The target is a DUF4252 domain-containing protein from Hymenobacter.

Target sequence: MKKLLLLAALALAGPRTFAQLPALHAQPDKQDDTIVLTLPDEGRAAWQRAAGVLAARGYTFRYSDADLLTLSTDYIILERMGPIGVFVRVEGHQLLVRCRYLNSADDSISKAQAVRMGGLLGTSREWPELVAIARELGGTAAYYNSGAY

Starting minibinder: GLEDYDFFHMTQDEFEAFLATPEGQLVADILGSDEFQAFLASQGDEPLPFQEQLYKFGEWLLEFLKDQPPEYQPIYDAIRPAQARYRAEREAAQ

In silico complex, binder last:
């Protein structure tokens, strides 16, 4: 019984990745709003480290779920930025991170918008914060546009 | 119509949605033009808020539209007073 469950688990235990992601970009395209990191740690350990990085950057948490390996921060005002919030999800060795922002501290969260690499004329002001979070988390970065799906 | 759009207070998502409408199609065509590509090439690489990027685009767009055929006139007429209001708001906030 236990040997059959172990063999079935090994047969099903291929690399854990985010299912249904599109092809990832090696360099960010203008419309990309998501950084996918391949990390040396995985699962709950990666999730806990992401929480630590976000807390150290001044974020407080609105939602965290250790079973789903998700994090969502409150929106905070950073230097020269309007309110920005962070979303994290972990699957195996991959960590997905996105930011959303509000134009004004008075806006409802329902008006939050994706932080994208590029705006109309160049790099978005909030994109460097998303990149900085990813850099502190480490690993190998890839990019995609969640709005295309 | 075009006069109902608050061009400078659009979010990036709202602006992209506008470009997908019939009213926004000519602006979308301009964004694909060689003249716009030359404008992009003239921009620095400092990250800017979307609203600042939209303002700079509006200033360029008004200059671009001055010498265009009559089919562009409705866009010029809609954007000119809106851009002028936003310019005044920015100057008042300084």
């Amino acid at each position: 019984m236990k040997k059959l469950l172990l063999l079935a688990a090994l047969a099903l235990a291929g690399p854990r990745t985010f299912a249904q992601l599109p092809a990832l970009h090696a360099q960010p395209d203008k419309q990309d709003d998501t950084i996918v990191l391949t990390l040396p740690d995985e699962g709950r350990a990666a999730w806990q480290r992401a929480a630590g990085v976000l807390a150290a950057r001044g974020y407080t948490f609105r939602y965290s779920d250790a079973d789903l390996l998700t994090l969502s921060t409150d929106y905070i005002i950073l230097e020269r930025m309007g309110p920005i919030g962070v979303f994290v999800r972990v699957e195996g060795h991959q960590l997905l991170v996105r930011c959303r922002y509000l134009n004004s501290a008075d806006d409802s969260i329902s008006k939050a918008q994706a932080v994208r690499m590029g705006g109309l004329l160049g790099t978005s002001r909030e994109w460097p914060e998303l990149v900085a979070i990813a850099r502190e988390l480490g690993g190998t970065a890839a990019y995609y546009n969640s709005g295309a799906y | 119509g075009l006069e109902d759009y608050d061009f400078f207070h659009m979010t990036q998502d709202e602006f992209e949605a506008f470009l997908a409408t019939p009213e926004g199609q000519l602006v979308a065509d301009i964004l694909g033009s060689d003249e716009f590509q030359a404008f992009l090439a003239s921009q620095g690489d400092e990250p800017l808020p979307f609203q600042e990027q939209l303002y700079k685009f509006g200033e360029w767009l008004l200059e671009f539209l001055k010498d265009q055929p009559p089919e562009y006139q409705p866009i010029y007429d809609a954007i000119r007073p809106a851009q002028a209001r936003y310019r005044a708001e920015r100057e008042a906030a300084q």

Nothing here is measured: every structure and every effect on binding is a computed prediction.

Q: For the binder mutant T11→V + L40→E + E46→Q + F50→M, in which direction does binding move?

A: Sharply downward in the prediction, so the starting design remains the reference, the best design so far. In it, binder T11 rests against target Q113, binder L40 and F50 against target L121 and L120 respectively, and binder E46 grazes target R80 and T123. The mutant has no reliable bound arrangement, so no single swap can be blamed.

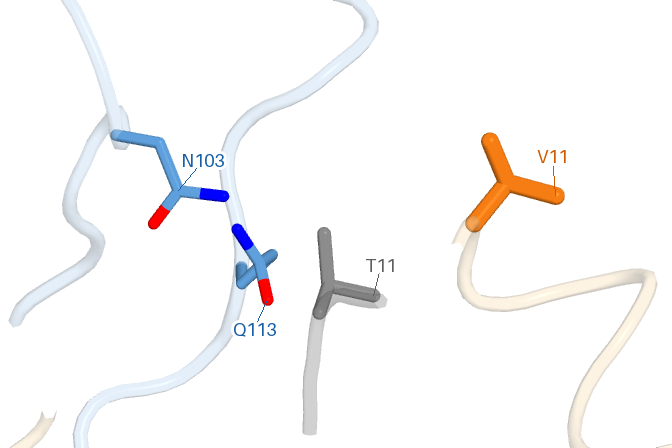
T11→V on the reference pose near target N103 and Q113, with the old side chain gray, the new one orange and target residues blue. Dashes in these pictures mark polar contacts in a single prediction; only those that persist from model to model count as bonds in the text.

Q: Is L48→E + F50→I something I'd regret ordering, binding-wise?

A: Probably; predicted binding gets far worse. Binder L48, in a loop, makes backbone hydrogen bonds with target T123 and R125, while binder F50 covers target L120 from helix 4. The mutant finds no convincing fit. Glutamate keeps the same backbone groups, so the cost may come from an altered loop shape or from losing the aromatic ring.

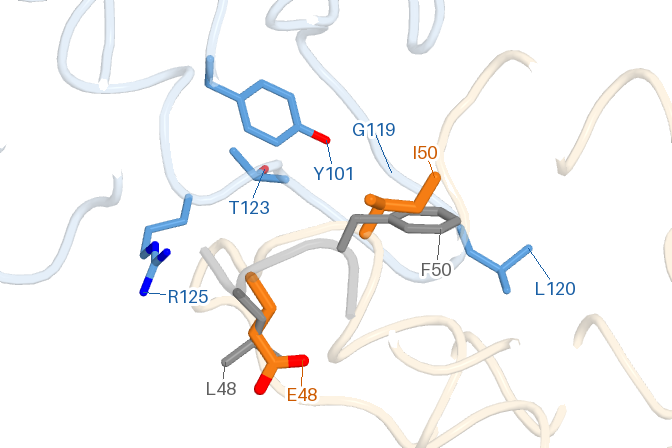
L48→E + F50→I on the reference pose, with target L120, T123 and R125.

Q: Does T11→S + F50→W make this a better binder?

A: No, it is predicted to be a much worse one. Serine removes a methyl group beside target Q113, and tryptophan enlarges the ring that meets target L120. Crowding is plausible, but the mutant cannot be placed with confidence and neither swap is tested alone.

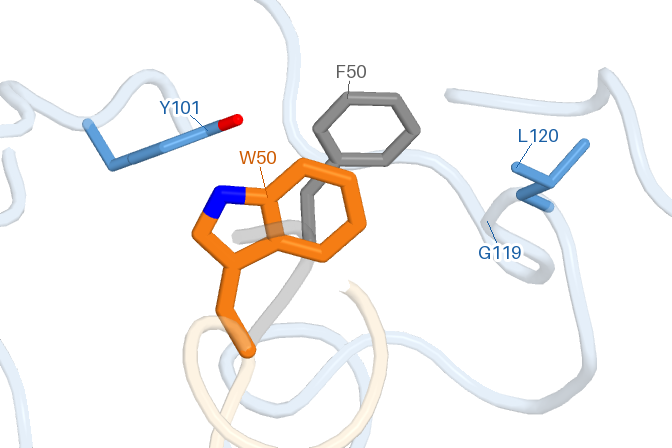
F50→W on the reference pose, with target Y101, G119 and L120.

Q: Is binding gained or reduced with F15→Q + E16→R + F39→M + L48→F?

A: Greatly reduced, as modelled. Binder F15 and F39 lie against target L120 and L121 respectively, and binder E16 hydrogen-bonds to target Q31. The swaps remove both rings, reverse a charge and add bulk to the loop beside target T123. Any of these could explain why no dependable complex emerges.

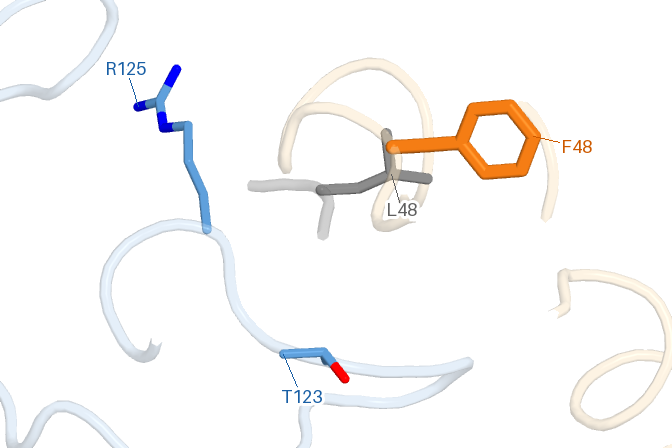
L48→F on the reference pose, with target T123 and R125.

Q: Is binding preserved, improved or reduced following Q12→N + E16→D + E46→A + F57→L?

A: Predicted binding is heavily reduced. In helix 1, binder Q12 hydrogen-bonds to the backbone of target G118, and binder E16 to target Q31; their shorter replacements may not reach. Binder F57 also gives up its ring against target L120, whereas binder E46 has little contact to lose. With the mutant's placement uncertain, these remain guesses.

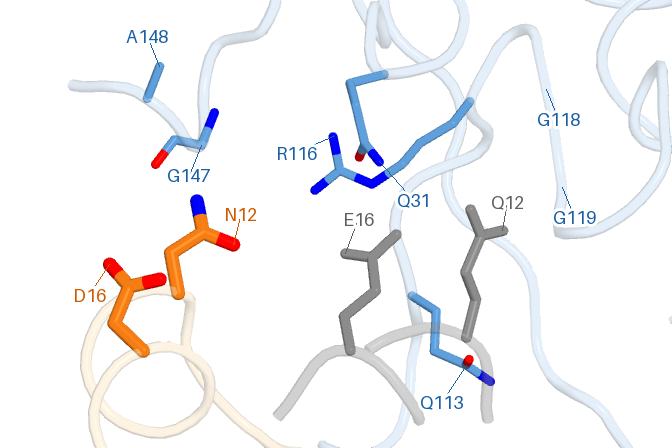
Q12→N + E16→D on the reference pose, with target Q31, R116 and G118.

Q: What does L31→Q + P47→I + L54→K + F57→L do to the strength of the complex?

A: It is expected to weaken it severely. Binder L31 and F57 contact target L120, which binder L54 also brushes, and binder P47 sits against target T123, R125 and P128. No clear binding mode survives. An amide and a charge probably make poor neighbours for a leucine, though the other swaps may contribute.

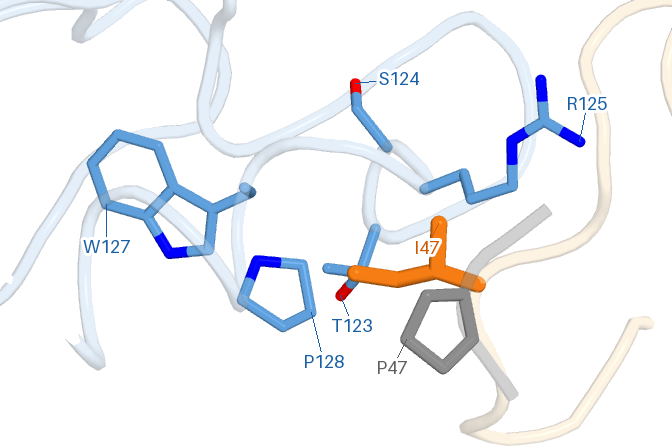
P47→I on the reference pose, with target T123, R125 and P128.

Q: For A20→E + P49→S, which way does binding go?

A: Upward: predicted binding improves, and this mutant becomes the reference. Binder position 20, in helix 1, has no lasting target contact before or after. Loop position 49 leans on target R125 as either proline or serine. The contacts do not explain the gain.

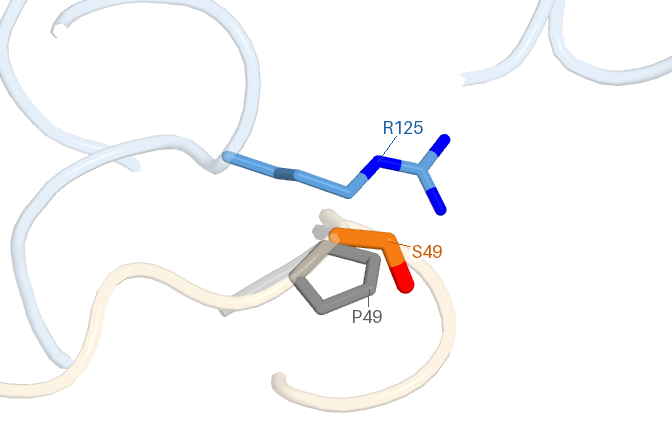
P49→S beside target R125.

Q: Would I regret ordering H9→K + L40→E + Q53→A + Y76→R?

A: No, it improves modelled binding, and all four swaps join the reference. In helix 3, binder E40 keeps the leucine's contact with target L121 and adds a salt bridge to target K30 and a hydrogen bond to the backbone of target G122. In helix 4, binder A53 still touches target L121 but gives up glutamine's hydrogen bonds to the target backbone from L120 to T123. Binder position 9 loses a faint contact with target N103, and position 76 has no steady contact either way.

Elsewhere, binder Q12 trades its bond to target G118 for bonds to Q113 and A114, binder D13 also bonds to target Q113, and binder L31 leaves target L120. L40→E also appears in the first mutant, so its company matters. Perhaps the small alanine lets the glutamate reach the target backbone.

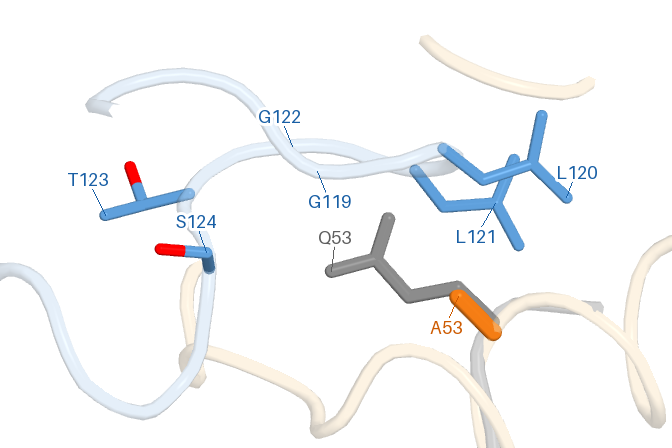
Q53→A beside the target stretch from G119 to S124.

Q: Does F57→Y make this a better binder?

A: No, it is predicted to be about the same, and the reference stays. Either ring lies against target L120, suggesting there is room for the hydroxyl. A new salt bridge between binder E46 and target R80 brings no evident benefit.

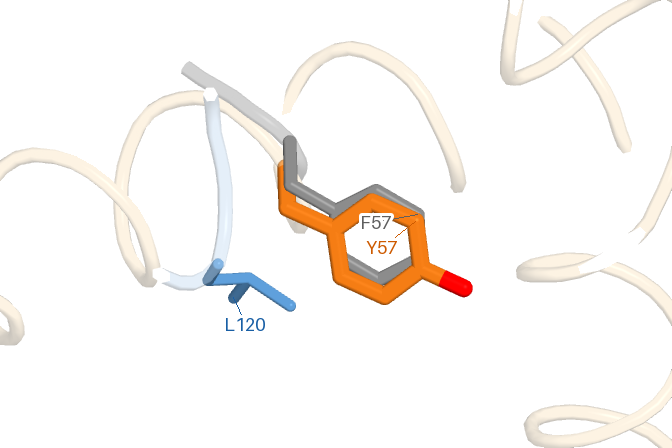
F57→Y beside target L120.

Q: Is binding gained or reduced with M10→L + F50→Y?

A: Neither; computed binding is essentially unchanged, and the swaps are not kept. Binder loop position 10 loses a marginal contact with target N103, while tyrosine at 50 meets target L120 as phenylalanine does. Keeping a six-membered aromatic ring probably preserves the fit.

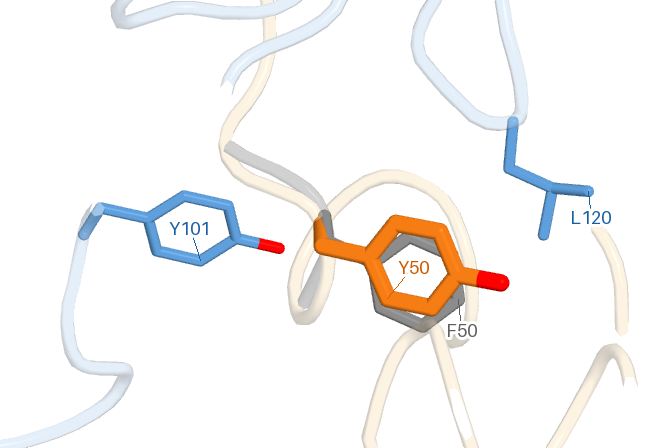
F50→Y with target Y101 and L120.

Q: Is binding preserved, improved or reduced following Q51→Y?

A: Reduced, in the prediction. Binder Q51, in helix 4, only skims target N103. Tyrosine makes fuller contact there, but binder Q12 loses its hydrogen bond to the backbone of target A114. The larger side chain may nudge the partners out of alignment, so the glutamine stays.

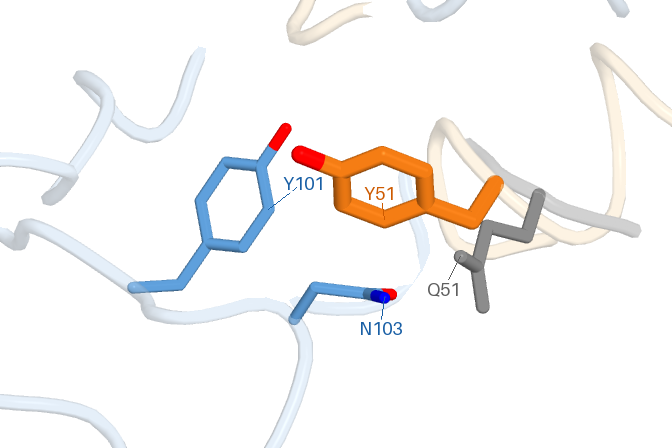
Q51→Y with target Y101 and N103.

Q: What does P47→G do to the strength of the complex?

A: Nothing notable is predicted, and proline is retained. Binder P47 rests on target T123, whereas glycine only grazes target T123, S124 and R125. Binder L48 loses its backbone bond to target T123, but binder D45 gains hydrogen bonds to that residue, which may compensate.

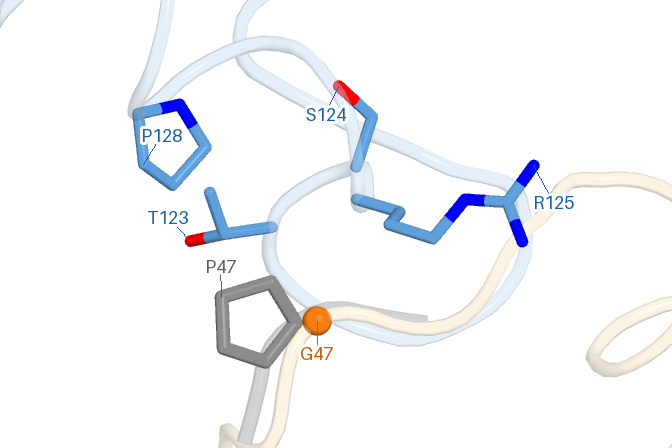
P47→G with target T123, S124, R125 and P128.

Q: For Q12→W + P47→Y + Q51→L + F57→M, what is the direction of any change in binding?

A: Steeply downward, as computed. Binder Q12 bonds to target Q113 and A114 and lies against target R116, a polar setting that may not accept tryptophan. The other swaps alter side chains facing target T123, N103 and L120. No trustworthy complex is available to separate their effects.

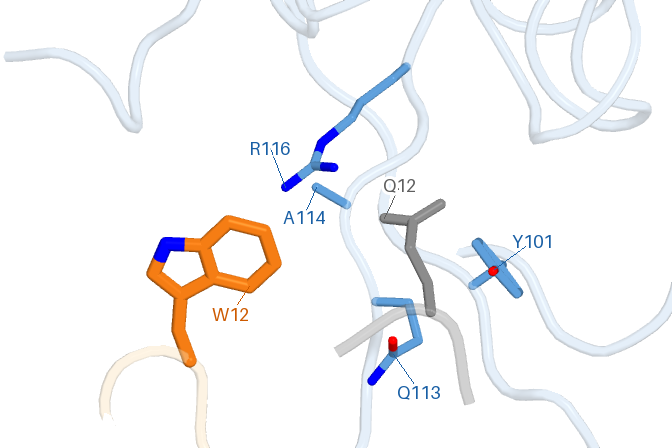
Q12→W on the reference pose, with target Y101, Q113, A114 and R116.

Q: Is E16→D + F36→L an order I'd regret?

A: Probably; binding is expected to get far worse. In the current reference, binder E16 forms a salt bridge with target R116, and binder F36, in helix 3, presses on target L121. The mutant has no well-defined placement. Both swaps keep the chemical class but shrink the side chain, hinting that reach matters at one or both sites.

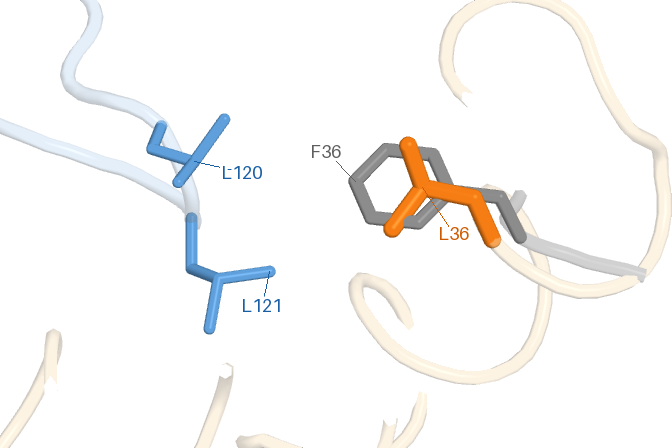
F36→L on the reference pose, with target L120 and L121.

Q: Does F36→Y make this a better binder?

A: No, a far worse one by prediction. One hydroxyl added to the ring facing target L121 is enough to leave the binder without a credible docking position. It may crowd the site or be buried without a hydrogen-bond partner. The tolerance for tyrosine at binder positions 50 and 57 does not extend here.

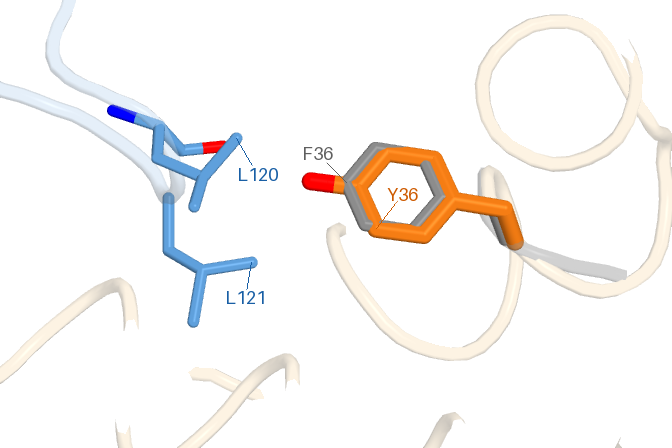
F36→Y on the reference pose, with target L120 and L121.

Q: Is binding gained or reduced with E16→I?

A: Predicted binding is reduced, and by a lot. Isoleucine cannot replace binder E16's salt bridge with target R116, and the mutant settles into no reliable fit. Every mutant altering this position fares badly, consistent with a need for both negative charge and glutamate's length, though only this swap is isolated.

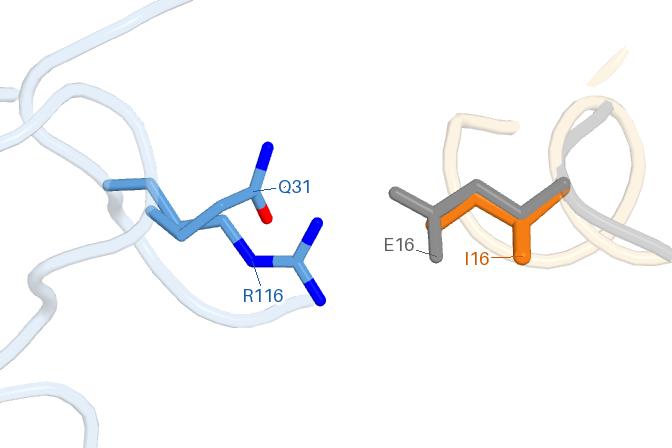
E16→I on the reference pose, with target Q31 and R116.

Q: Is binding preserved, improved or reduced following L48→P?

A: Improved, as modelled, and the mutant becomes the reference. Binder L48 contacts target L121 and makes backbone hydrogen bonds with target T123 and R125. Proline, which has no backbone NH, only brushes target L121 and R125, and binder P47 loses its contact with target T123. In exchange, binder Q43 and K56 close against target L121, and binder Q12 gains a hydrogen bond to target Y101. A stiffer loop may seat the rest of the binder better.

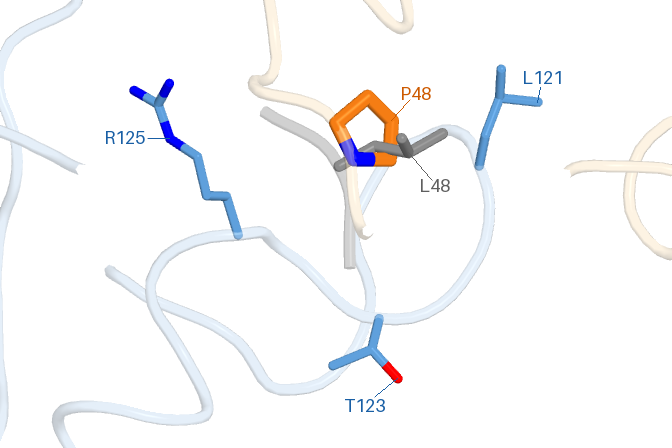
L48→P with target L121, T123 and R125.

The best design overall carries H9→K + A20→E + L40→E + L48→P + P49→S + Q53→A + Y76→R. It is predicted to bind far better than the start, with a confidently modelled interface.

Final sequence: GLEDYDFFKMTQDEFEAFLETPEGQLVADILGSDEFQAFEASQGDEPPSFQEALYKFGEWLLEFLKDQPPEYQPIRDAIRPAQARYRAEREAAQ

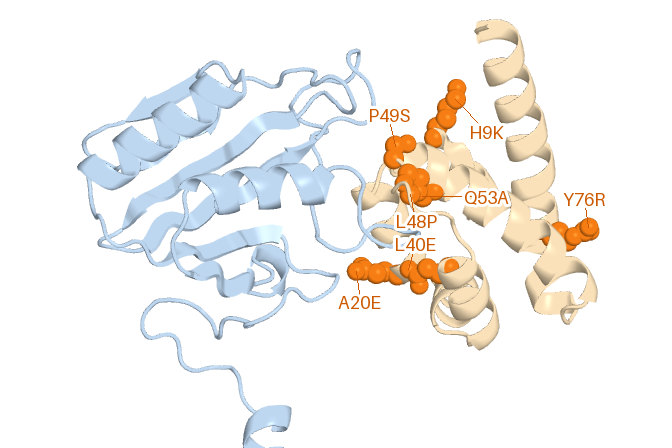
The whole final complex, with the target pale blue, the binder pale orange and side chains that differ from the start as orange spheres.

The predictions favor a binder that surrounds the target's loop leucines with nonpolar surface. Binder F15, F50, L54 and F57 meet target L120; binder F36 and F39 meet target L121, helped by binder Q43 and K56; and the small binder A53 touches both leucines. Tyrosine is tolerated at 50 and 57, while position 36 does best as phenylalanine.

Around this core, the favored binder keeps E16 for target R116, and the polar Q12 and D13 for target Q113, with binder Q12 also reaching target Y101 and A114. Binder E40 pairs with target K30, although it and A53 are supported only as part of a group of swaps. In the binder's loop, proline is favored at 48 even at the cost of backbone hydrogen bonds.

The predictions argue against tyrosine at binder positions 36 and 51 and against isoleucine at 16. Less certainly, because those swaps come in groups, they discourage resizing binder Q12, stripping aromatic rings from the core, or replacing the nonpolar neighbours of target L120 with amides or charges.